The target was a Methanoregula protein of the glyoxalase/bleomycin resistance protein/dioxygenase family: MPNLTHFMIPADDVDRAKRFYAALLNWKIDPVVPSRDPGGIAAMQYHEITTGPVEPGALNTGGLYKRHQKEPILSFVRVEDIEGVVSKVEMLGGKIMMPVSEIPGVGLTAMILDTEGNLIGIWTPIE

The starting binder was a 124-residue nanobody: QVQLVESGGGLVQAGDSLRLACAASGITISYYDMGWFRQAPGKEREYIARIGATGRFTYYADSVKGRYTISRDNAKNTAYLQMNSLKPEDTANYYCAAGYPWFYWDSEEGFDYWGQGTQVTVSS

This is the structural model for those sequences.
């Protein structure tokens, strides 16, 4: 039975959002710097968010990145077999918005709509 | 200066095979998803295939699934499209693209860089 284990915050201005959350909540937000090239994965401007200390029930890691569409804050369900889970989505009445993709340094991700039109992330860490 | 240069197009007969190549310069494609699109005369450009940055995941439009294979050689900074069992309706200008598409995995918006295209003509 999979759990929610990660969140991602999209931002139209990543630096502005980074300053906001650091000042308001004292979150540690560090860039994941893959390349000097401004395109490709670097265009995501992906930052790793570390929140408070690790403790039961706490969600202490997330991401901050450059918004691509109008996507909202995203919750991610960690699964063991992401391809198997995603393959069932349409049969169950959902929609695949982003198929299984690799985010270097992070893992495998996908994004779906449930039957209610809510955007949900699915992921498995690098192994 | 980023450049994607397609090659391998030409005139072939129905049933033939072709292999397209997309040589990149100015970027390191190991940081990019690579994609192929095509545009037939009088039509909008259509998504064909995508391959993830490491080559682990590939995706295809239904119109070419089973006949086309996308691949990449990151050491040569080059992506490929193997096209088998070609049909006259495959006649189009074929474009290579590079990006990190996220939600735009099968649309032009997901790709930052584009080649100028290579023509494939399949005679009946």
């Amino acid at each position: 039975m999979p759990n929610l284990t990660h969140f991602m915050i999209p931002a139209d201005d990543v630096d502005r959002a980074k300053r906001f959350y650091a000042a308001l909540l004292n979150w540690k937000i560090d860039p994941v710097v893959p390349s000097r090239d401004p395109g490709g994965i670097a265009a995501m401007q992906y930052h790793e968010i570390t929140t408070g200390p690790v403790e039961p029930g706490a969600l202490n890691t997330g991401g901050l990145y450059k918004r691509h569409q109008k996507e909202p804050i995203l919750s991610f369900v960690r699964v063991e077999d992401i391809e198997g889970v995603v393959s069932k989505v349409e049969m169950l009445g959902g929609k695949i918005m982003m198929p299984v993709s690799e985010i270097p340094g992070v893992g495998l991700t996908a994004m779906i709509l449930d039957t209610e039109g809510n955007l949900i992330g699915i992921w498995t860490p690098i192994e | 200066q980023v450049q994607l240069v397609e090659s391998g197009g030409g005139l072939v007969q129905a049933g033939d095979s072709l292999r397209l190549a997309c040589a990149a310069s100015g970027i390191t494609i190991s940081y990019y998803d690579m994609g192929w699109f095509r545009q037939a005369p009088g039509k909008e450009r259509e998504y064909i295939a995508r391959i993830g940055a490491t080559g682990r995941f590939t995706y295809y439009a239904d119109s070419v699934k089973g006949r086309y294979t996308i691949s990449r050689d990151n050491a040569k900074n080059t992506a490929y499209l193997q096209m088998n069992s070609l049909k006259p309706e495959d006649t189009a200008n074929y474009y290579c693209a590079a990006g990190y598409p996220w939600f735009y995995w099968d649309s032009e918006e997901g790709f930052d860089y584009w080649g100028q295209g290579t023509q494939v003509t399949v005679s009946s």

The site comprised a loop and helix around target G39 to M44, a largely hydrophobic stretch from M97 to P104 interrupted by S101 and acidic E102, and a polar loop bearing H68, Q69 and E71. The binder's CDR1 met the first region, CDR2 the second, and CDR3 all three.

All structures and outcomes described here came from computation, not measurement. Numbering is sequential along each chain rather than by an antibody scheme. Replacements were always made in the best binder so far, called the parent sequence.

## Variant 1

Y31Q and W102M replaced a tyrosine that grazed target G40 and I41 and a tryptophan lodged against target M8, M44, Y65, M98 and I103. The predicted result was little net change, and the parent sequence was retained. M102 kept only target M44, while Q31 made glancing contacts, suggesting that the large indole was dispensable.

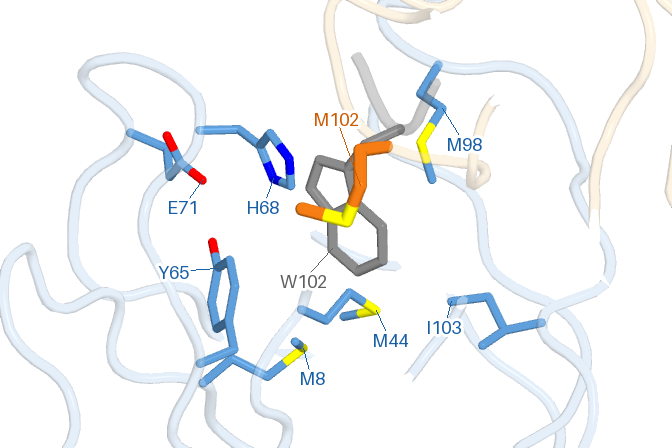
W102M, with the old side chain gray, the new one orange, and target residues including M44, Y65 and M98 blue. Here and below, any dashes link polar atoms that lie close in one sampled model; the discussion ignores those that don't recur across predictions.

## Variant 2

Y31H, T54E, Y100R and Y104N altered all three loops. Binder T54 had hydrogen-bonded to target E102, Y100 had covered target G40, I41 and M44, and Y104 had met target H68 and Q69. The computed effect on binding was strongly negative. No reliable pose emerged, although placing a glutamate near target E102 may have caused repulsion.

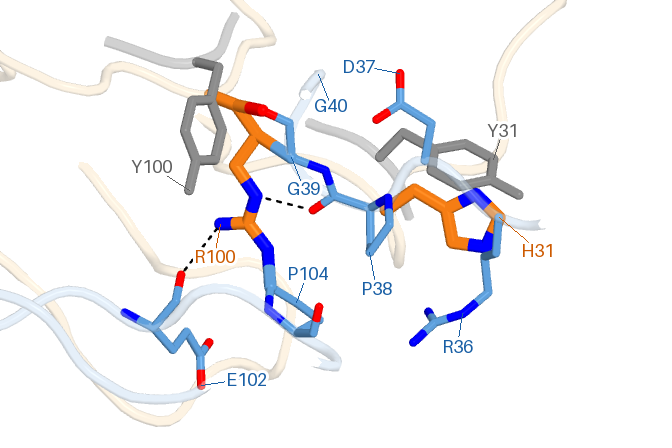
Y100R and Y31H near target D37, G39, G40 and E102.

## Variant 3

F57S, W102F and F103I shrank three aromatic residues. Binder F57 had rested on target E83, V100 and L108, W102 around target M44, and F103 on target E71, M111 and L119. With these replacements, the modelled interaction weakened greatly. The binder could not be placed with confidence, perhaps because too much hydrophobic surface was removed at once.

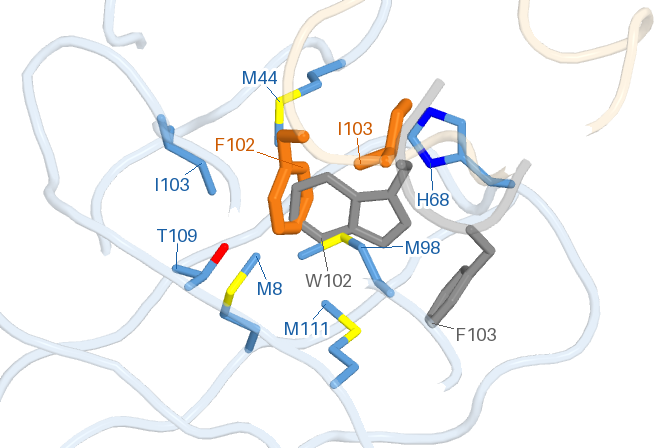
W102F and F103I, laid onto the parent pose, beside target M44, M98 and M111.

## Variant 4

Y59K, Y100L, W102K and Y104T replaced three contacting CDR3 aromatics together with Y59, which had lain against target P99 and hydrogen-bonded to the V100 backbone. Predicted binding was far worse than that of the parent sequence. The pose was uncertain, but burying a lysine among the target's methionines would plausibly have been costly.

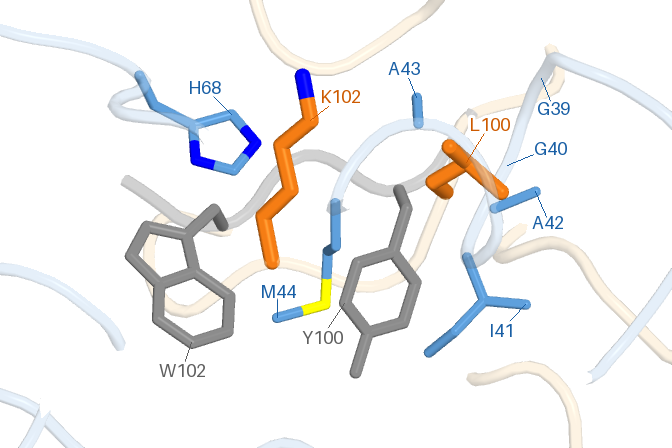
W102K and Y100L, laid onto the parent pose, near target G40, I41 and M44.

## Variant 5

I27L, Y31Q, A53F and Y104F came together. Binder I27 and A53 had lacked steady contacts, Y31 had been marginal, and Y104 had hydrogen-bonded to the target H68 backbone. The variant was predicted to bind better and became the parent sequence.

Q31 hydrogen-bonded to target S35 and the backbones of D37, G39 and I41. F53 lay against target I41, E102 and P104, while F104 lost the hydrogen bond but still touched target Q69. The new contacts at 31 and 53 probably helped, although no replacement was isolated.

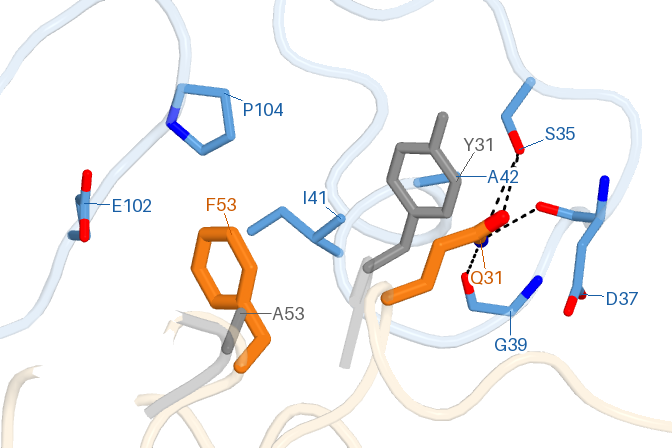
Y31Q and A53F among target S35, D37, I41, E102 and P104.

## Variant 6

F57V removed the ring resting on target E83, V100 and L108, and T58K changed a neighbour with no steady contact. Expected affinity was higher, and both were carried forward.

V57 only brushed the target, and K58 made no lasting contact. However, binder R56 gained a salt bridge to target E102 and contact with I126, and binder Y59 settled against target V100. The smaller residue may have let CDR2 seat better, or the added positive charge may have suited this acidic neighbourhood.

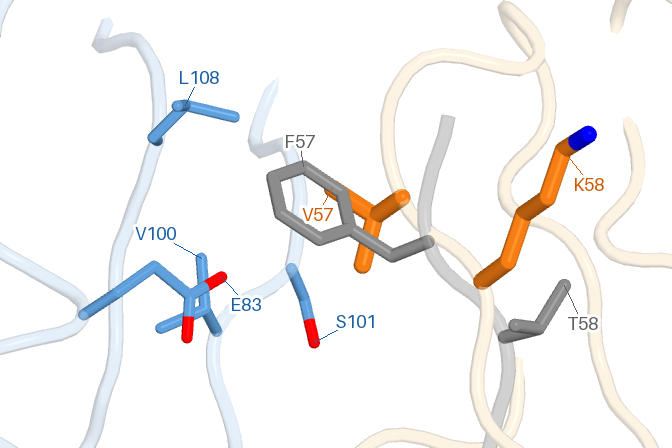
F57V and T58K with target E83, V100, S101 and L108.

## Variant 7

L27W, T28S and Y32R reshaped CDR1. L27 and T28 had skimmed target D37, whereas Y32 had hydrogen-bonded to it and covered target G39 and G40. A large predicted impairment followed. W27 reached target P38, but R32 lacked the hydrogen bond, and binder Q31 lost its bonds to target D37 and G39. The tyrosine may have supported this whole polar network.

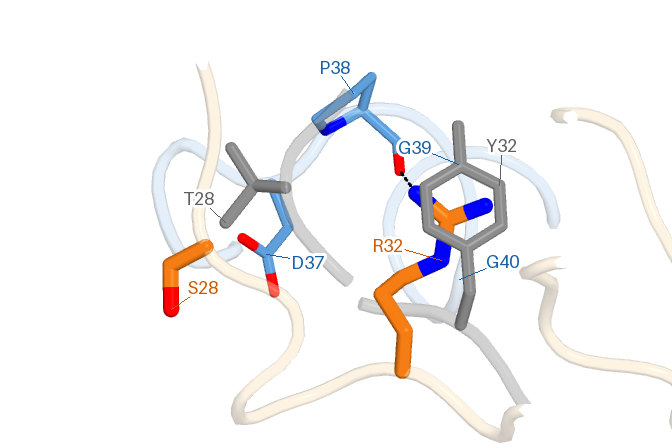
Y32R and T28S beside target D37 to G40.

## Variant 8

F53E, T54S and Y59H altered CDR2 contacts along target P99 to P104, and F103M replaced a ring touching target Q69, M97, M98 and M111. The modelled effect was strongly negative. E53 formed a salt bridge with target R36, and S54 still bonded to target E102. Yet H59 lost target V100 and M103 retained only target M111, so lost packing probably outweighed the new ion pair.

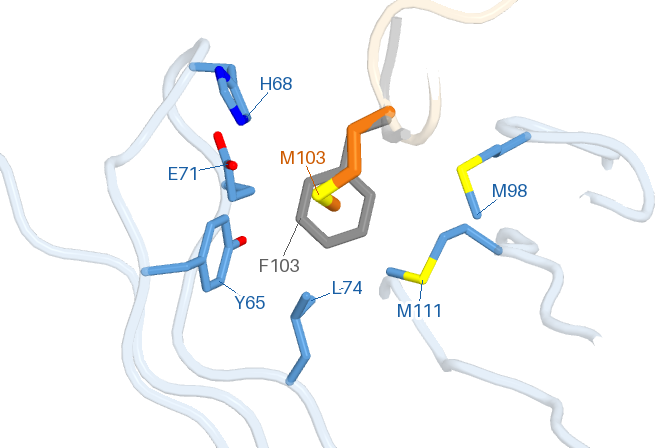
F103M, with the old binder laid onto the new pose, near target H68, M98 and M111.

## Variant 9

Y32T, R50P, F53L and F103Y changed the rings facing target D37, I41 and M111, along with an arginine that had grazed target P99 to S101. Once they were introduced, the predicted interaction weakened sharply. No dependable pose was available to explain this, though proline may have distorted the strand leading into CDR2.

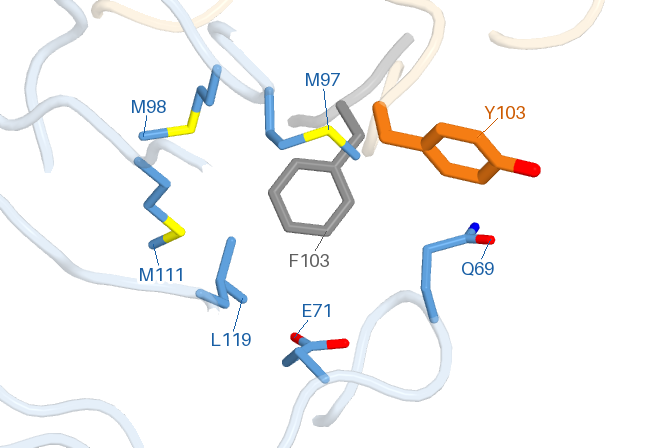
F103Y, laid onto the parent pose, among target Q69, M97, M98 and M111.

## Variant 10

L27I, Q31Y and F53A restored three starting residues. L27 had been peripheral, Q31 had bonded to the target loop around D37, and F53 had spanned target I41, E102 and P104. Computed binding was worse than that of the parent sequence.

Y31 held only target I41, and A53 only target P104. CDR2 gained backbone hydrogen bonds to target E102 but lost its salt bridge. This supported a joint contribution from Q31 and F53 without separating them.

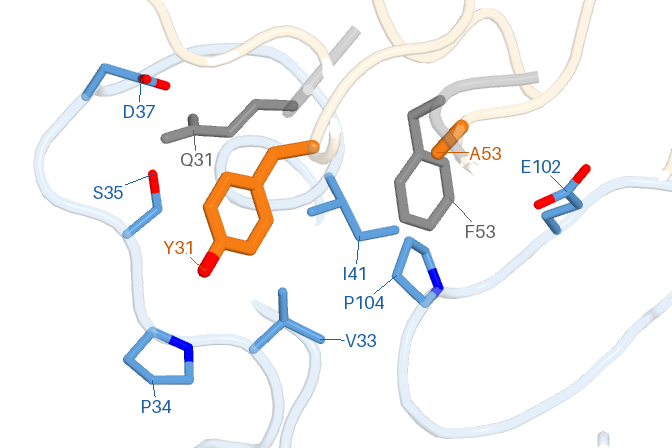
Q31Y and F53A near target S35, D37, I41 and P104.

## Variant 11

P101G, W102M and Y113V changed CDR3. Only W102 had made steady contacts, with target M44, Y65, H68, M98, I103 and M111. The variant bound better in the prediction and became the parent sequence.

The G101 backbone hydrogen-bonded to target H68, which binder F103 now also touched. M102 fitted against target M44, Y65, H68 and M98, while V113 made no steady contact. Because W102M had brought no gain in variant 1, the backbone freedom of glycine may have helped it here.

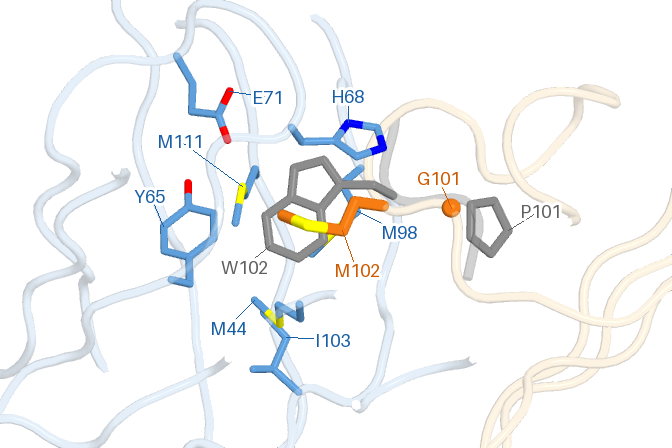
W102M and P101G with target M44, Y65, H68 and M98.

## Variant 12

Y32T, Y100R, M102S and F103I replaced both tyrosines adjoining target G40 and both residues lying against target M98. Predicted affinity was far lower. The binding geometry was unresolved, but smaller or charged side chains probably covered these surfaces poorly.

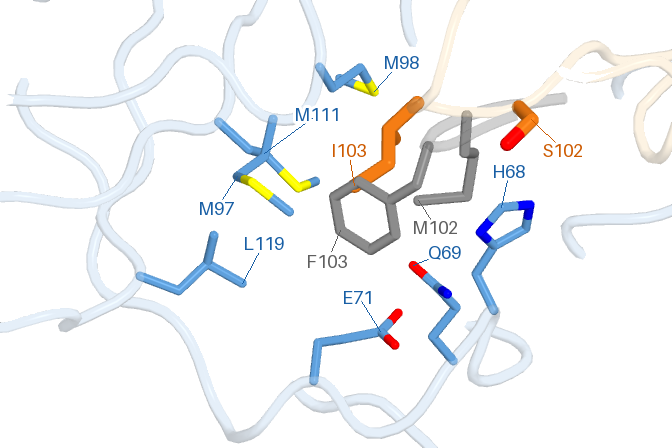
F103I and M102S, laid onto the parent pose, near target H68, M98 and M111.

## Variant 13

Y59W, Y100L, F103Y and F104K exchanged rings that had touched target P99, I41, M111 and Q69, respectively. Severe impairment of binding was predicted. Without a trustworthy pose, the loss could not be traced to particular contacts.

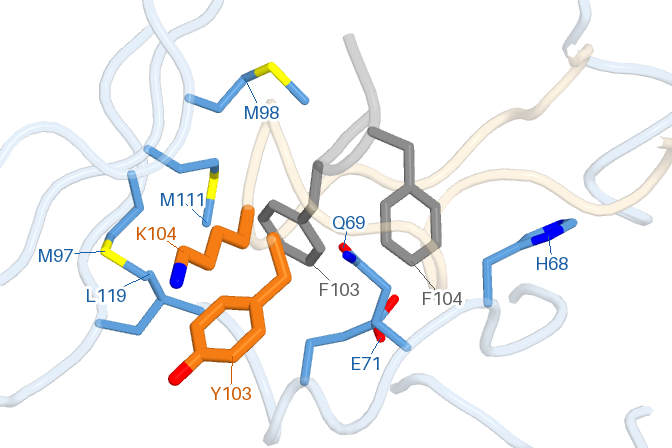
F103Y and F104K beside target H68, Q69, E71 and M111.

## Variant 14

L27I, Q31R, M102F and W105F were combined. L27 had grazed target D37, Q31 had bonded to the target D37 and G39 backbones, M102 had reached target Y65 and H68, and W105 had covered target P99. The computed effect was strongly negative.

R31 kept only target I41, and F105 still met target P99. F102 shifted its contacts toward target I103 and M111, and binder G101 lost its bond to target H68. Disruption in both loops was a likely cause.

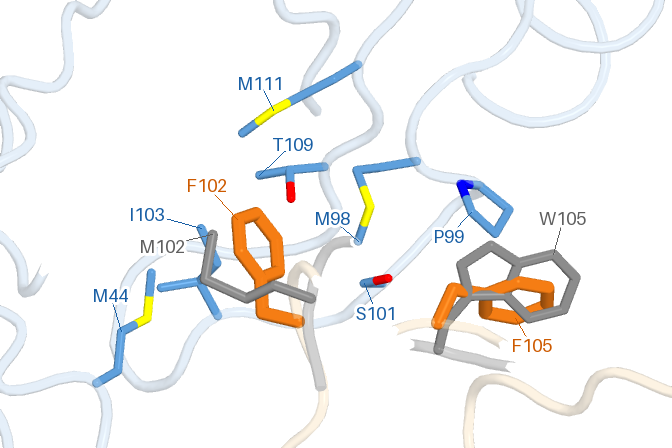
M102F and W105F with target M44, P99, I103 and M111.

## Variant 15

F103W and F104V replaced adjacent rings that had both lain against target H68 and Q69. The modelled interaction weakened. W103 added a hydrogen bond to target E71, but V104 scarcely reached target H68, and binder G101 and M102 lost their hold on it. The new bond apparently did not compensate for the looser fit around this histidine.

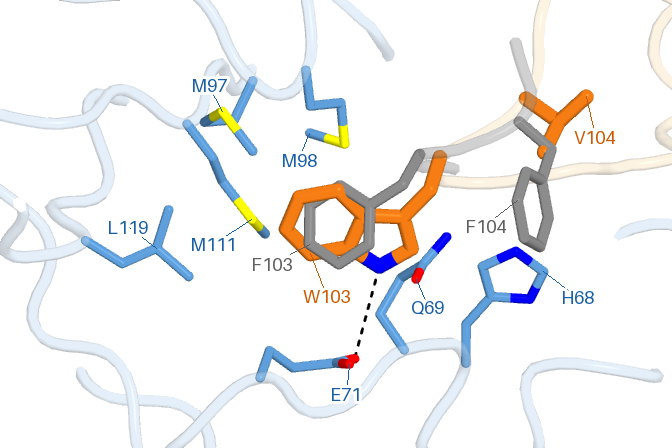
F103W and F104V near target H68, Q69, E71 and L119.

## The resulting design

Variant 11 was the best overall and was predicted to bind far better than the starting nanobody. It carried I27L, Y31Q, A53F, F57V, T58K, P101G, W102M, Y104F and Y113V.

Its sequence was: QVQLVESGGGLVQAGDSLRLACAASGLTISQYDMGWFRQAPGKEREYIARIGFTGRVKYYADSVKGRYTISRDNAKNTAYLQMNSLKPEDTANYYCAAGYGMFFWDSEEGFDVWGQGTQVTVSS

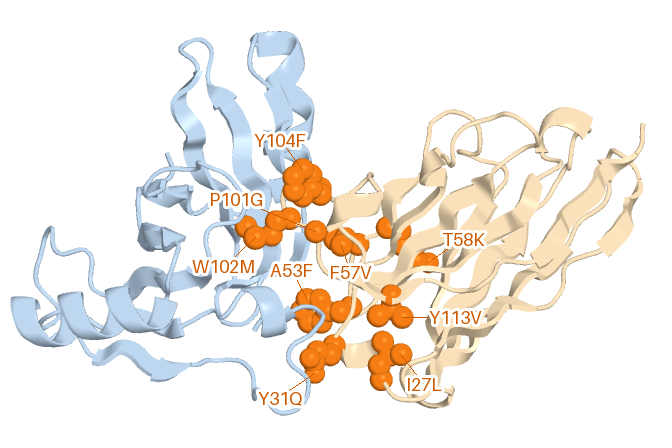
The final complex, with the target pale blue, the binder pale orange, and side chains differing from the start shown as orange spheres.

In CDR1, the predictions favored glutamine at 31 to bond with the target's loop backbone, and tyrosine at 32 to engage target D37 and cover the nearby glycines. In CDR2, they favored an aromatic ring at 53, T54 and R56 as polar partners for target E102, and Y59 against target P99 and V100. Position 57 did not need a ring.

In CDR3, the preferred arrangement was Y100 over target G40 and I41, flexible G101 and M102 beside target H68, phenylalanines at 103 and 104 covering the target's polar loop and adjoining methionines, and W105 on target P99.

Every variant that replaced binder Y32, Y59, Y100 or F103 fared worse, although always alongside other replacements. The predictions therefore argued against stripping several of these rings, putting charges in their place, or accepting a new polar bond at the expense of established packing.